# Shaping a nanobody against proteasome assembly chaperone 4

The target is proteasome assembly chaperone 4 from Hymenoptera, possibly a single domain of it.

Target sequence: MMVNTAEKKSEVELLPCNFKFHNFIVKIGDTNINCQIIRMEDSLYLWIGDSVNGSMEDLSFALTSSFEKQPIATKIMGSIANATSTNMAKRLSMKFGKAIYVSFNITPNNIILPGIEKRIQEEFKTHADLLSF

The site spans strands bearing F21, N23, N34, Q36, I38, Y45, W47 and Y101, and loops bearing F19, M40, G54 and M56. The binder is a nanobody, numbered sequentially along its chain.

Starting sequence: EVQLQESGGGLVQAGGSLRLSCAASGSIFIILSAGWYRQAPGKQREVVAVILPGGIALYVDSVKGRFTISRDNAKNTVYLQMNSLKPEDTAVYYCNVFVLTPGITEEWGKGTLVTVSS

Here is the predicted structure of the unmutated complex.
Amino acid sequence: MMVNTAEKKSEVELLPCNFKFHNFIVKIGDTNINCQIIRMEDSLYLWIGDSVNGSMEDLSFALTSSFEKQPIATKIMGSIANATSTNMAKRLSMKFGKAIYVSFNITPNNIILPGIEKRIQEEFKTHADLLSF
Amino acid sequence: EVQLQESGGGLVQAGGSLRLSCAASGSIFIILSAGWYRQAPGKQREVVAVILPGGIALYVDSVKGRFTISRDNAKNTVYLQMNSLKPEDTAVYYCNVFVLTPGITEEWGKGTLVTVSS
């Protein structure tokens, strides 16, 4: 590292802030759901899965644009007929104004899915640094 | 408990290549995300490469195009292929994994020294 008299920017020698890992468990009834949020340089990556089955075969991406009223979203991996991760990525991207990847590896139902999403939003509230990019 | 065994470090001339391996062993587990970090003398540990669940690989700018992170889920092993090595790559390299065992836990290797000579 070189210090010179013209440098106004602080020299950052700390760990890059690009990658942060945040893990938690969502308990809905007797079901334990594992979640990993990964903050990347320009986006968020959410993995949601069963305590026993660590499937990684589903992935969707969504991006919110100032020029579009709706988020742009696409399925990257997995069955396009299963729109759960795509729809979750859309909603979270719209709410937080961030590009978001979602991997959803649980059989959804109308109780578990809203519960997971509510808890994810609460985790972003209590860990606001995940959104500081 | 999951244990990590790193291998593949050593002394190499600039321009050379090394392949680091990180073998995870233990009771039943699944590797979700994994990464390689490095710490040069007098510096803080920094991220080198991360592989996310599903196989997306991410790299710090200084190693893009030269290093490749990969994984073999059948062997529970994470790799770092390091090509076109430079003296600036000299560091202790640490494997990091997040494993599902129930719940997600973080495990670190003990590190392997890579020395790149001119």

All structures and outcomes here are computed predictions, not measurements. Each design modifies the working design, the best so far, and is compared with it. Substitutions are dropped unless stated otherwise.

## 1. S33A and V50A

Following S33A and V50A, how does predicted binding compare with the starting design? It is far worse, with no reliable pose. S33 in CDR1 touches target F21 and hydrogen-bonds to Q36, while V50 in CDR2 rests on target F19. Alanine removes a hydroxyl and shrinks a hydrophobic contact; either could matter.

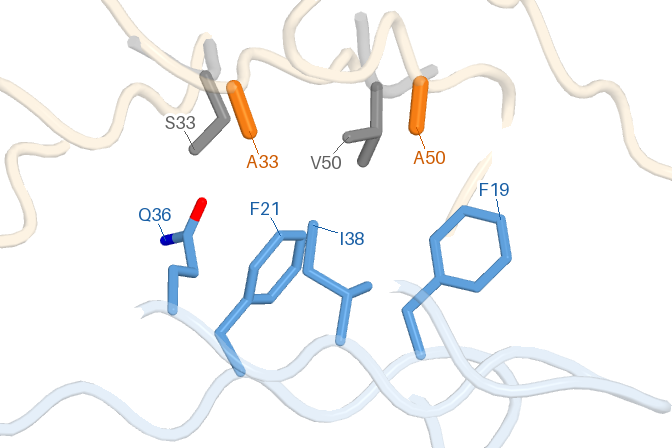
S33A and V50A near target F19, F21 and Q36, with old side chains gray, new ones orange and target residues blue. These views use one predicted model apiece and draw its polar contacts as dashes; the text follows the consensus of the predictions, so the two can differ.

## 2. L32P and L52S

Do L32P and L52S make the binder stickier? No, it is predicted to be much less sticky, and its placement is uncertain. L32 in CDR1 meets target W47, and L52 in CDR2 covers target I38, M40 and Y45. Proline constrains the backbone and serine is small and polar, so both are probably poor stand-ins.

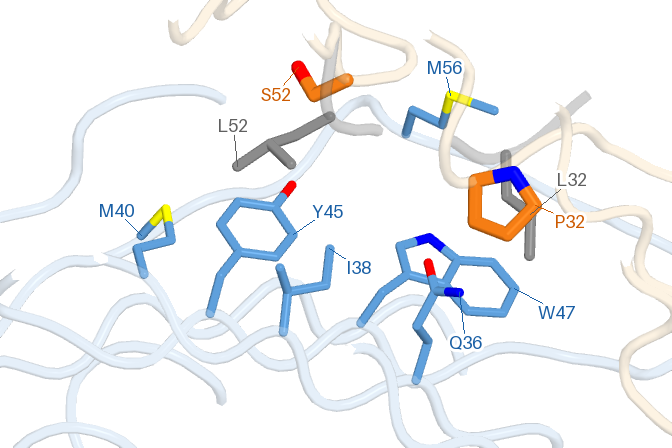
L32P and L52S overlaid on the earlier pose, near target I38, M40, Y45 and W47.

## 3. I30R

Does I30R affect binding? It seems to: predicted binding improves. I30 in CDR1 only grazes target G54 and M56. Arginine lies against both and hydrogen-bonds to the G54 backbone, while binder framework R71 gains contact with target M56. A long side chain with a hydrogen-bond donor apparently suits this loop. I30R joins the working design.

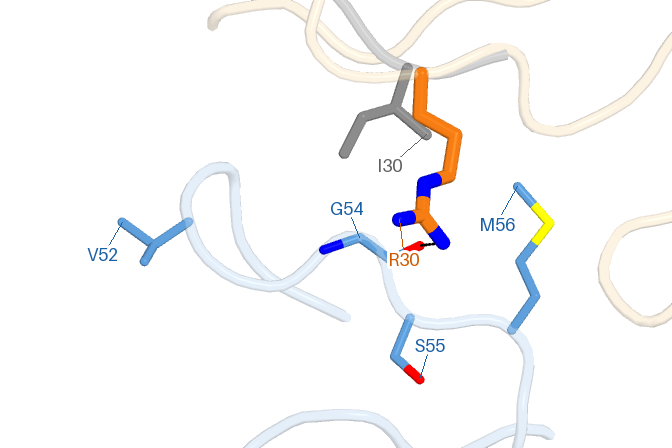
I30R beside target G54 and M56.

## 4. L32F

Is complex formation favoured or disfavoured by L32F? It is strongly disfavoured in the prediction, which yields no dependable pose. Phenylalanine keeps the hydrophobic character, but its rigid ring may not fit where leucine meets target W47.

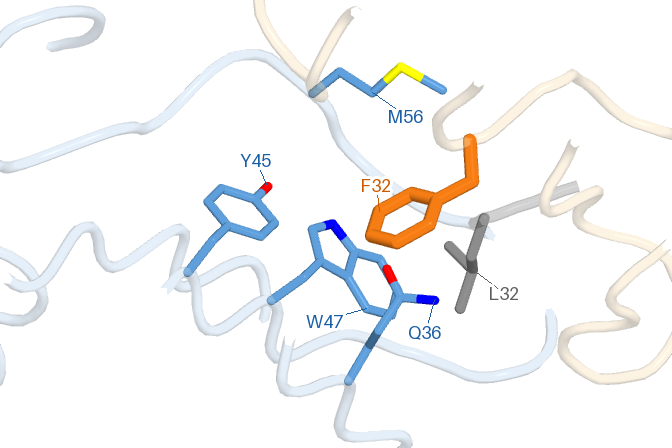
L32F near target Q36, Y45, W47 and M56.

## 5. V50I and I56M

Does the V50I, I56M variant show enhanced affinity? Yes, predicted affinity is enhanced. In CDR2, I50 keeps valine's contact with target F19 and also reaches F21. Binder M56 retains only Y101 of isoleucine's target partners Y45, L59 and Y101. Fuller coverage of the two phenylalanines is a plausible cause, though neither substitution is tested alone. Both are kept.

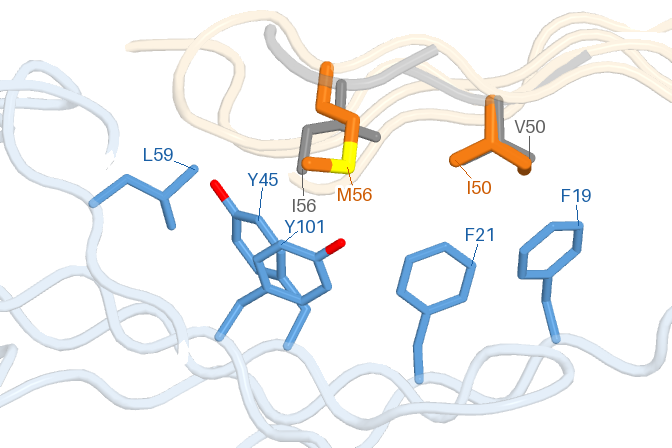
V50I and I56M among target F19, F21, Y45, L59 and Y101.

## 6. F98H and T105V

Following F98H and T105V, how does the binder compare? It is predicted to bind better. In CDR3, F98 lies against target F21 and N23. Histidine keeps a ring on F21 and hydrogen-bonds to N23 and Q36, which plausibly suits this mixed aromatic and polar patch. Position 105 makes no lasting contact either way, though its contribution cannot be separated. Binder L100 gains target W47, while R30 loses target M56. Both substitutions carry forward.

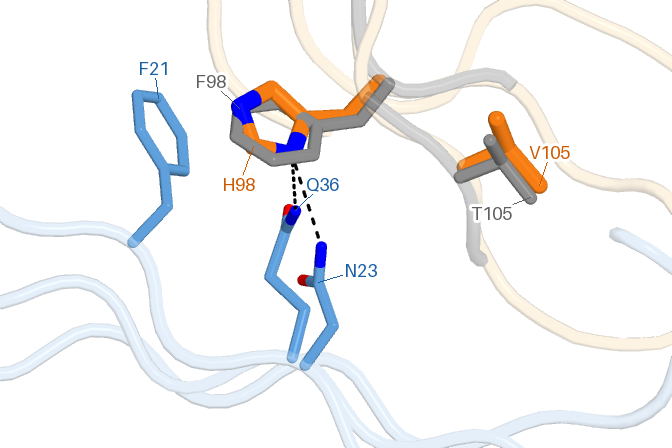
F98H and T105V, with target F21, N23 and Q36.

## 7. L52P

Does L52P make the binder stickier? No, far less sticky in the model. Proline loses leucine's hold on target I38, M40 and Y45. The pose shifts, and binder L32, M56 and L100 each lose a contact, suggesting that L52 anchors the wider interface.

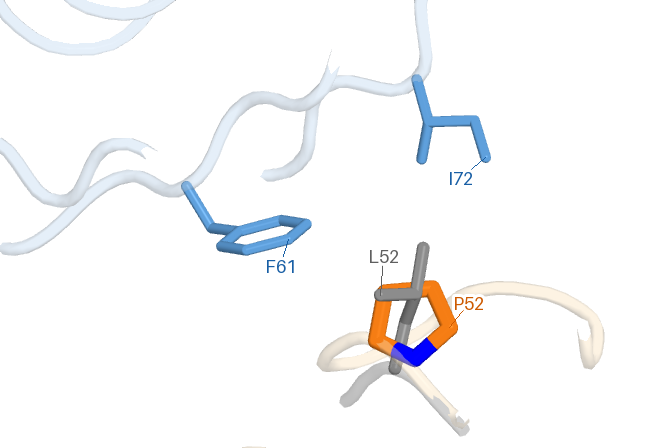
L52P with the old binder overlaid on the new pose, near target F61 and I72.

## 8. G54V and P102T

Do G54V and P102T affect binding? They do not appear to, by prediction. Binder G54 in CDR2 skims target Y45, M56 and M77. Valine settles against target M56, L59 and M77 and makes a backbone hydrogen bond to Y45. However, binder P53 loses its own bond to Y45 and its contact with target M56, so gains may cancel losses. In CDR3, T102 just brushes target N34.

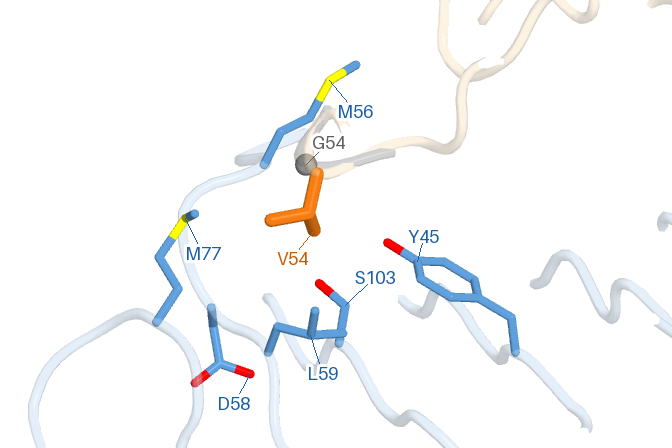
G54V near target Y45, M56, L59 and M77.

## 9. L52P and G103R

Is complex formation favoured by L52P with G103R? It is predicted to be heavily disfavoured, and no clear pose emerges. G103 in CDR3 bonds through its backbone to target N34, which a bulky arginine might disturb. But L52P alone is already very damaging, so little can be learned about G103R.

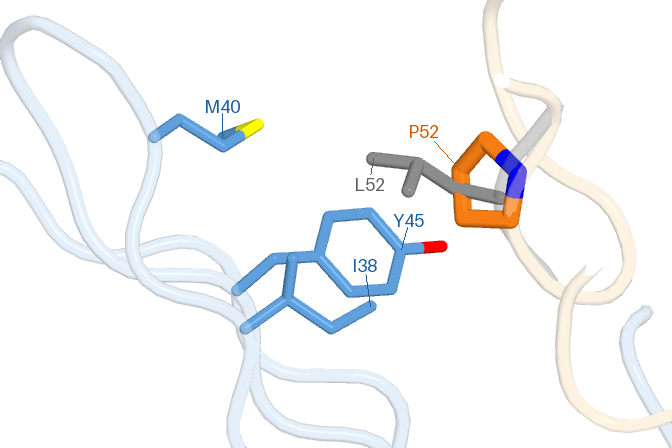
L52P overlaid on the earlier pose, near target I38, M40 and Y45.

## 10. G54V and A57K

Does the G54V, A57K variant show enhanced affinity? No, predicted affinity is comparable. Valine contacts target M56, D58, L59 and M77, while CDR2 position 57 stays unengaged as alanine or lysine. Binder R30 regains target M56 as R71 loses it. The contacts do not explain why the added packing brings no benefit.

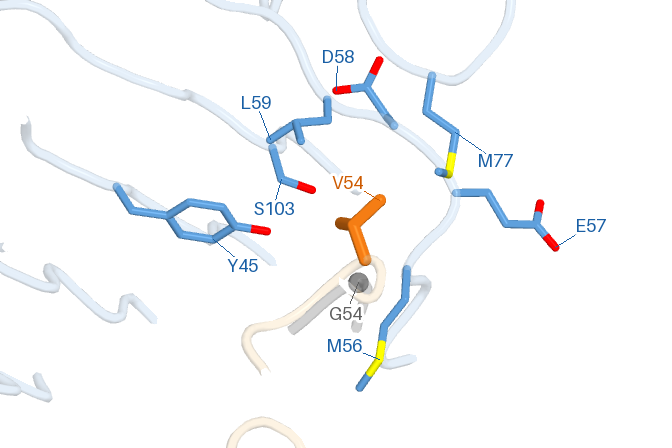
G54V beside target M56, D58, L59 and M77.

## 11. I31K and S33T

Following I31K and S33T, how does the binder fare? It is predicted to bind far worse, with no trustworthy pose. Lysine adds charge in CDR1, where I31 lightly touches target M56. Threonine keeps the hydroxyl of S33, but its methyl could crowd target F21 and Q36. Either may be responsible.

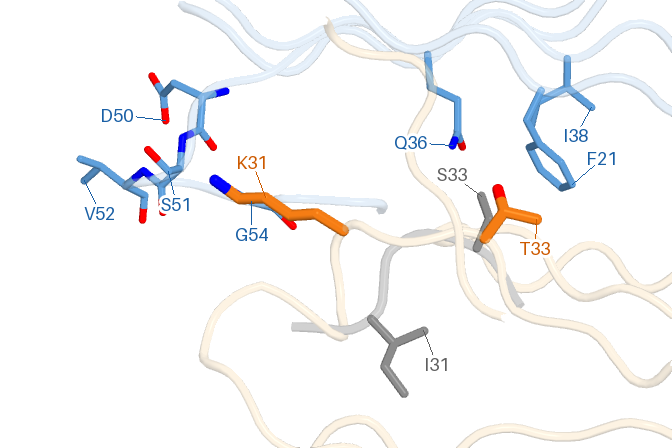
I31K and S33T overlaid on the earlier pose, near target F21, Q36 and G54.

## 12. P102T

Does P102T make the binder stickier? No, it is modelled as about equally sticky, although the pose shifts. Proline has no stable target contact, and threonine only grazes target N34 and S51, so this position seems peripheral.

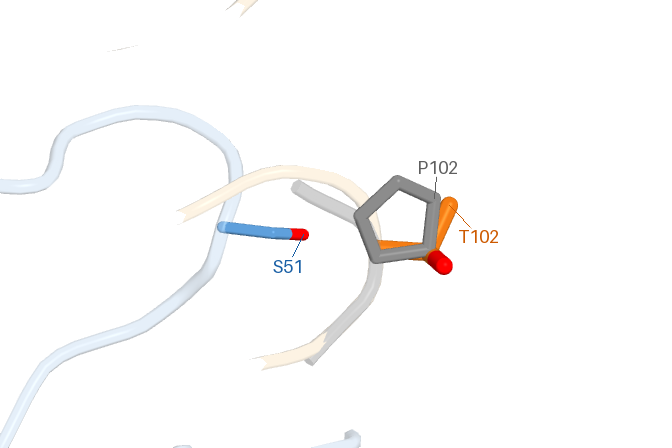
P102T near target S51.

## 13. L58A and L100A

Do L58A and L100A affect binding? They seem to: predicted binding weakens sharply. In CDR2, A58 keeps leucine's contact with target F19 but loses M40. In CDR3, A100 gives up target N34, W47 and S51. Alanine is probably too short, though the two losses cannot be weighed separately.

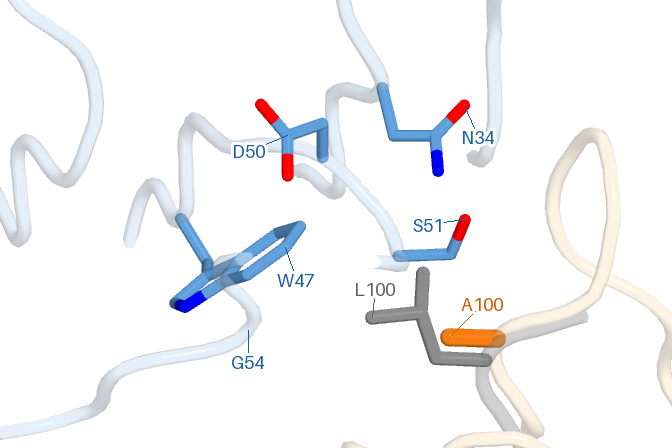
L100A near target N34, W47 and S51.

## 14. R30M and G54R

Is complex formation favoured by R30M and G54R? The prediction strongly disfavours it and leaves the pose unresolved. Methionine cannot supply arginine's side-chain hydrogen bond to target G54. Binder position 54 tolerates valine, but a long, charged arginine may fit badly near target Y45, M56 and M77. Neither effect is isolated.

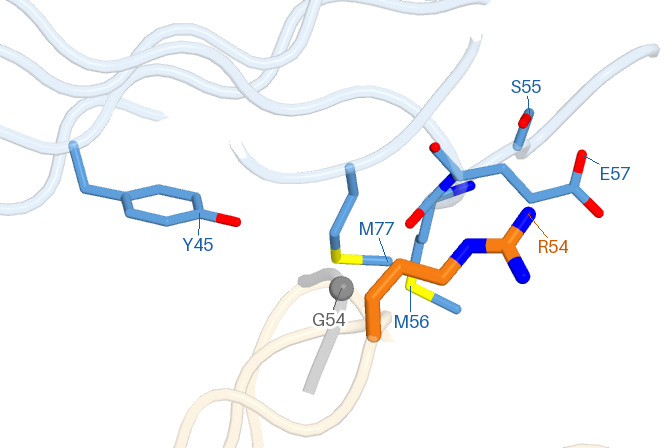
G54R overlaid on the earlier pose, near target Y45, M56 and M77.

## 15. L32F and I50V

Does the L32F, I50V variant show enhanced affinity? No, predicted affinity is greatly diminished, with no credible pose. L32 now nestles among target Q36, W47 and M56, and I50 spans target F19 and F21. Valine may lose the reach to F21, but design 4 suggests that L32F could account for the drop by itself.

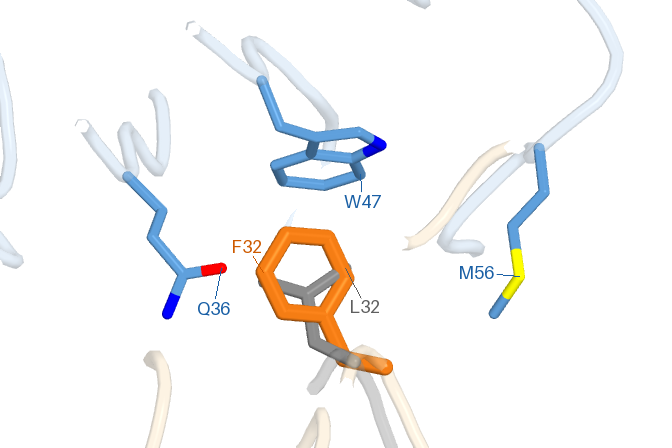
L32F among target Q36, W47 and M56.

## 16. M56Q and H98S

Following M56Q and H98S, how does the binder compare? It is predicted to bind worse. Glutamine gives up target Y101 and merely skims Y45, L59 and M77. Serine keeps the bond to target Q36 but loses N23 and the ring contact with F21. Binder G54 and T101 gain backbone hydrogen bonds, which apparently cannot offset these losses and others at binder P53 and L58.

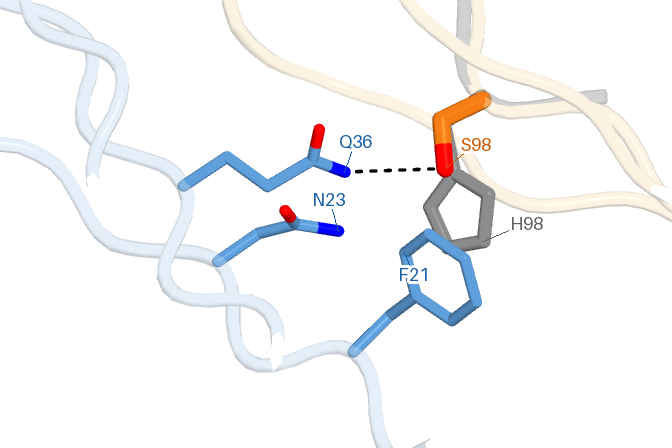
H98S near target F21, N23 and Q36.

## 17. G54V

Does G54V alone make the binder stickier? No, predicted binding is about the same. Valine again meets target M56, L59 and M77, but takes over the backbone bond to Y45 from binder P53, which also loses target M56. This looks like an even trade.

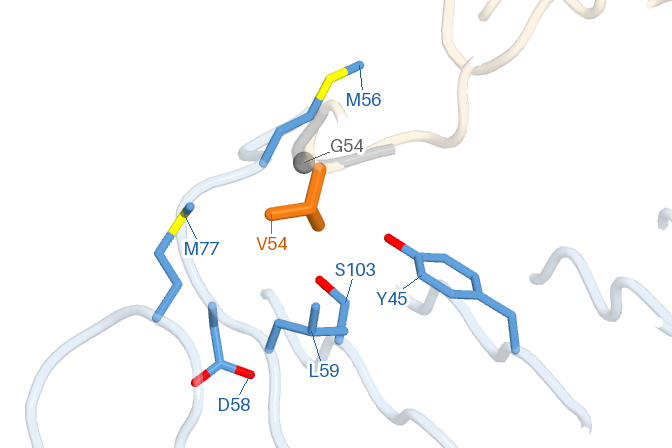
G54V with target Y45, M56, L59 and M77.

## What this target wants

The best overall is design 6, carrying I30R, V50I, I56M, F98H and T105V. Its interface is confidently modelled, and it is predicted to bind far better than the start.

Final sequence: EVQLQESGGGLVQAGGSLRLSCAASGSIFRILSAGWYRQAPGKQREVVAIILPGGMALYVDSVKGRFTISRDNAKNTVYLQMNSLKPEDTAVYYCNVHVLTPGIVEEWGKGTLVTVSS

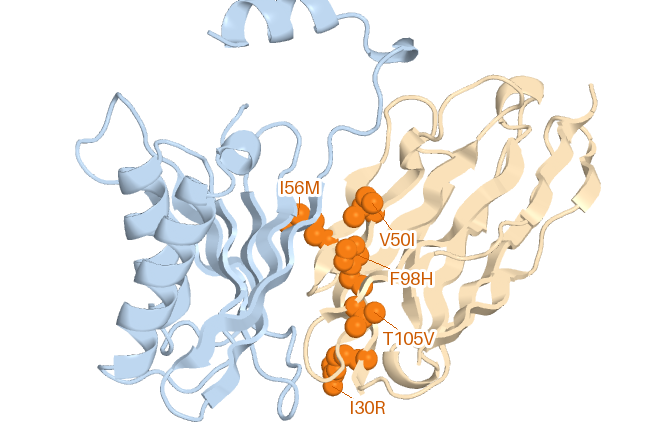
The final complex, with the target pale blue, the binder pale orange and substituted side chains as orange spheres.

The predictions favour a hydrophobic core of well-fitted aliphatic side chains: binder L52 on target I38, M40 and Y45; L32 and L100 on target W47; and I50 and L58 over the target's F19 patch. Among the polar contacts, they favour a long donor at binder 30 for the target G54 backbone, a small hydroxyl at 33 for target Q36, and a polar ring at 98 for target F21, N23 and Q36. Backbone bonds from binder P53 to target Y45 and from G103 to target N34 complete the fit.

The clearest substitutions to avoid are L32F and L52P. Evidence from pairs also cautions against changing S33, shortening L58 and L100, or introducing charge at binder 31 or 54. G54V, A57K and P102T appear tolerated but bring no predicted gain.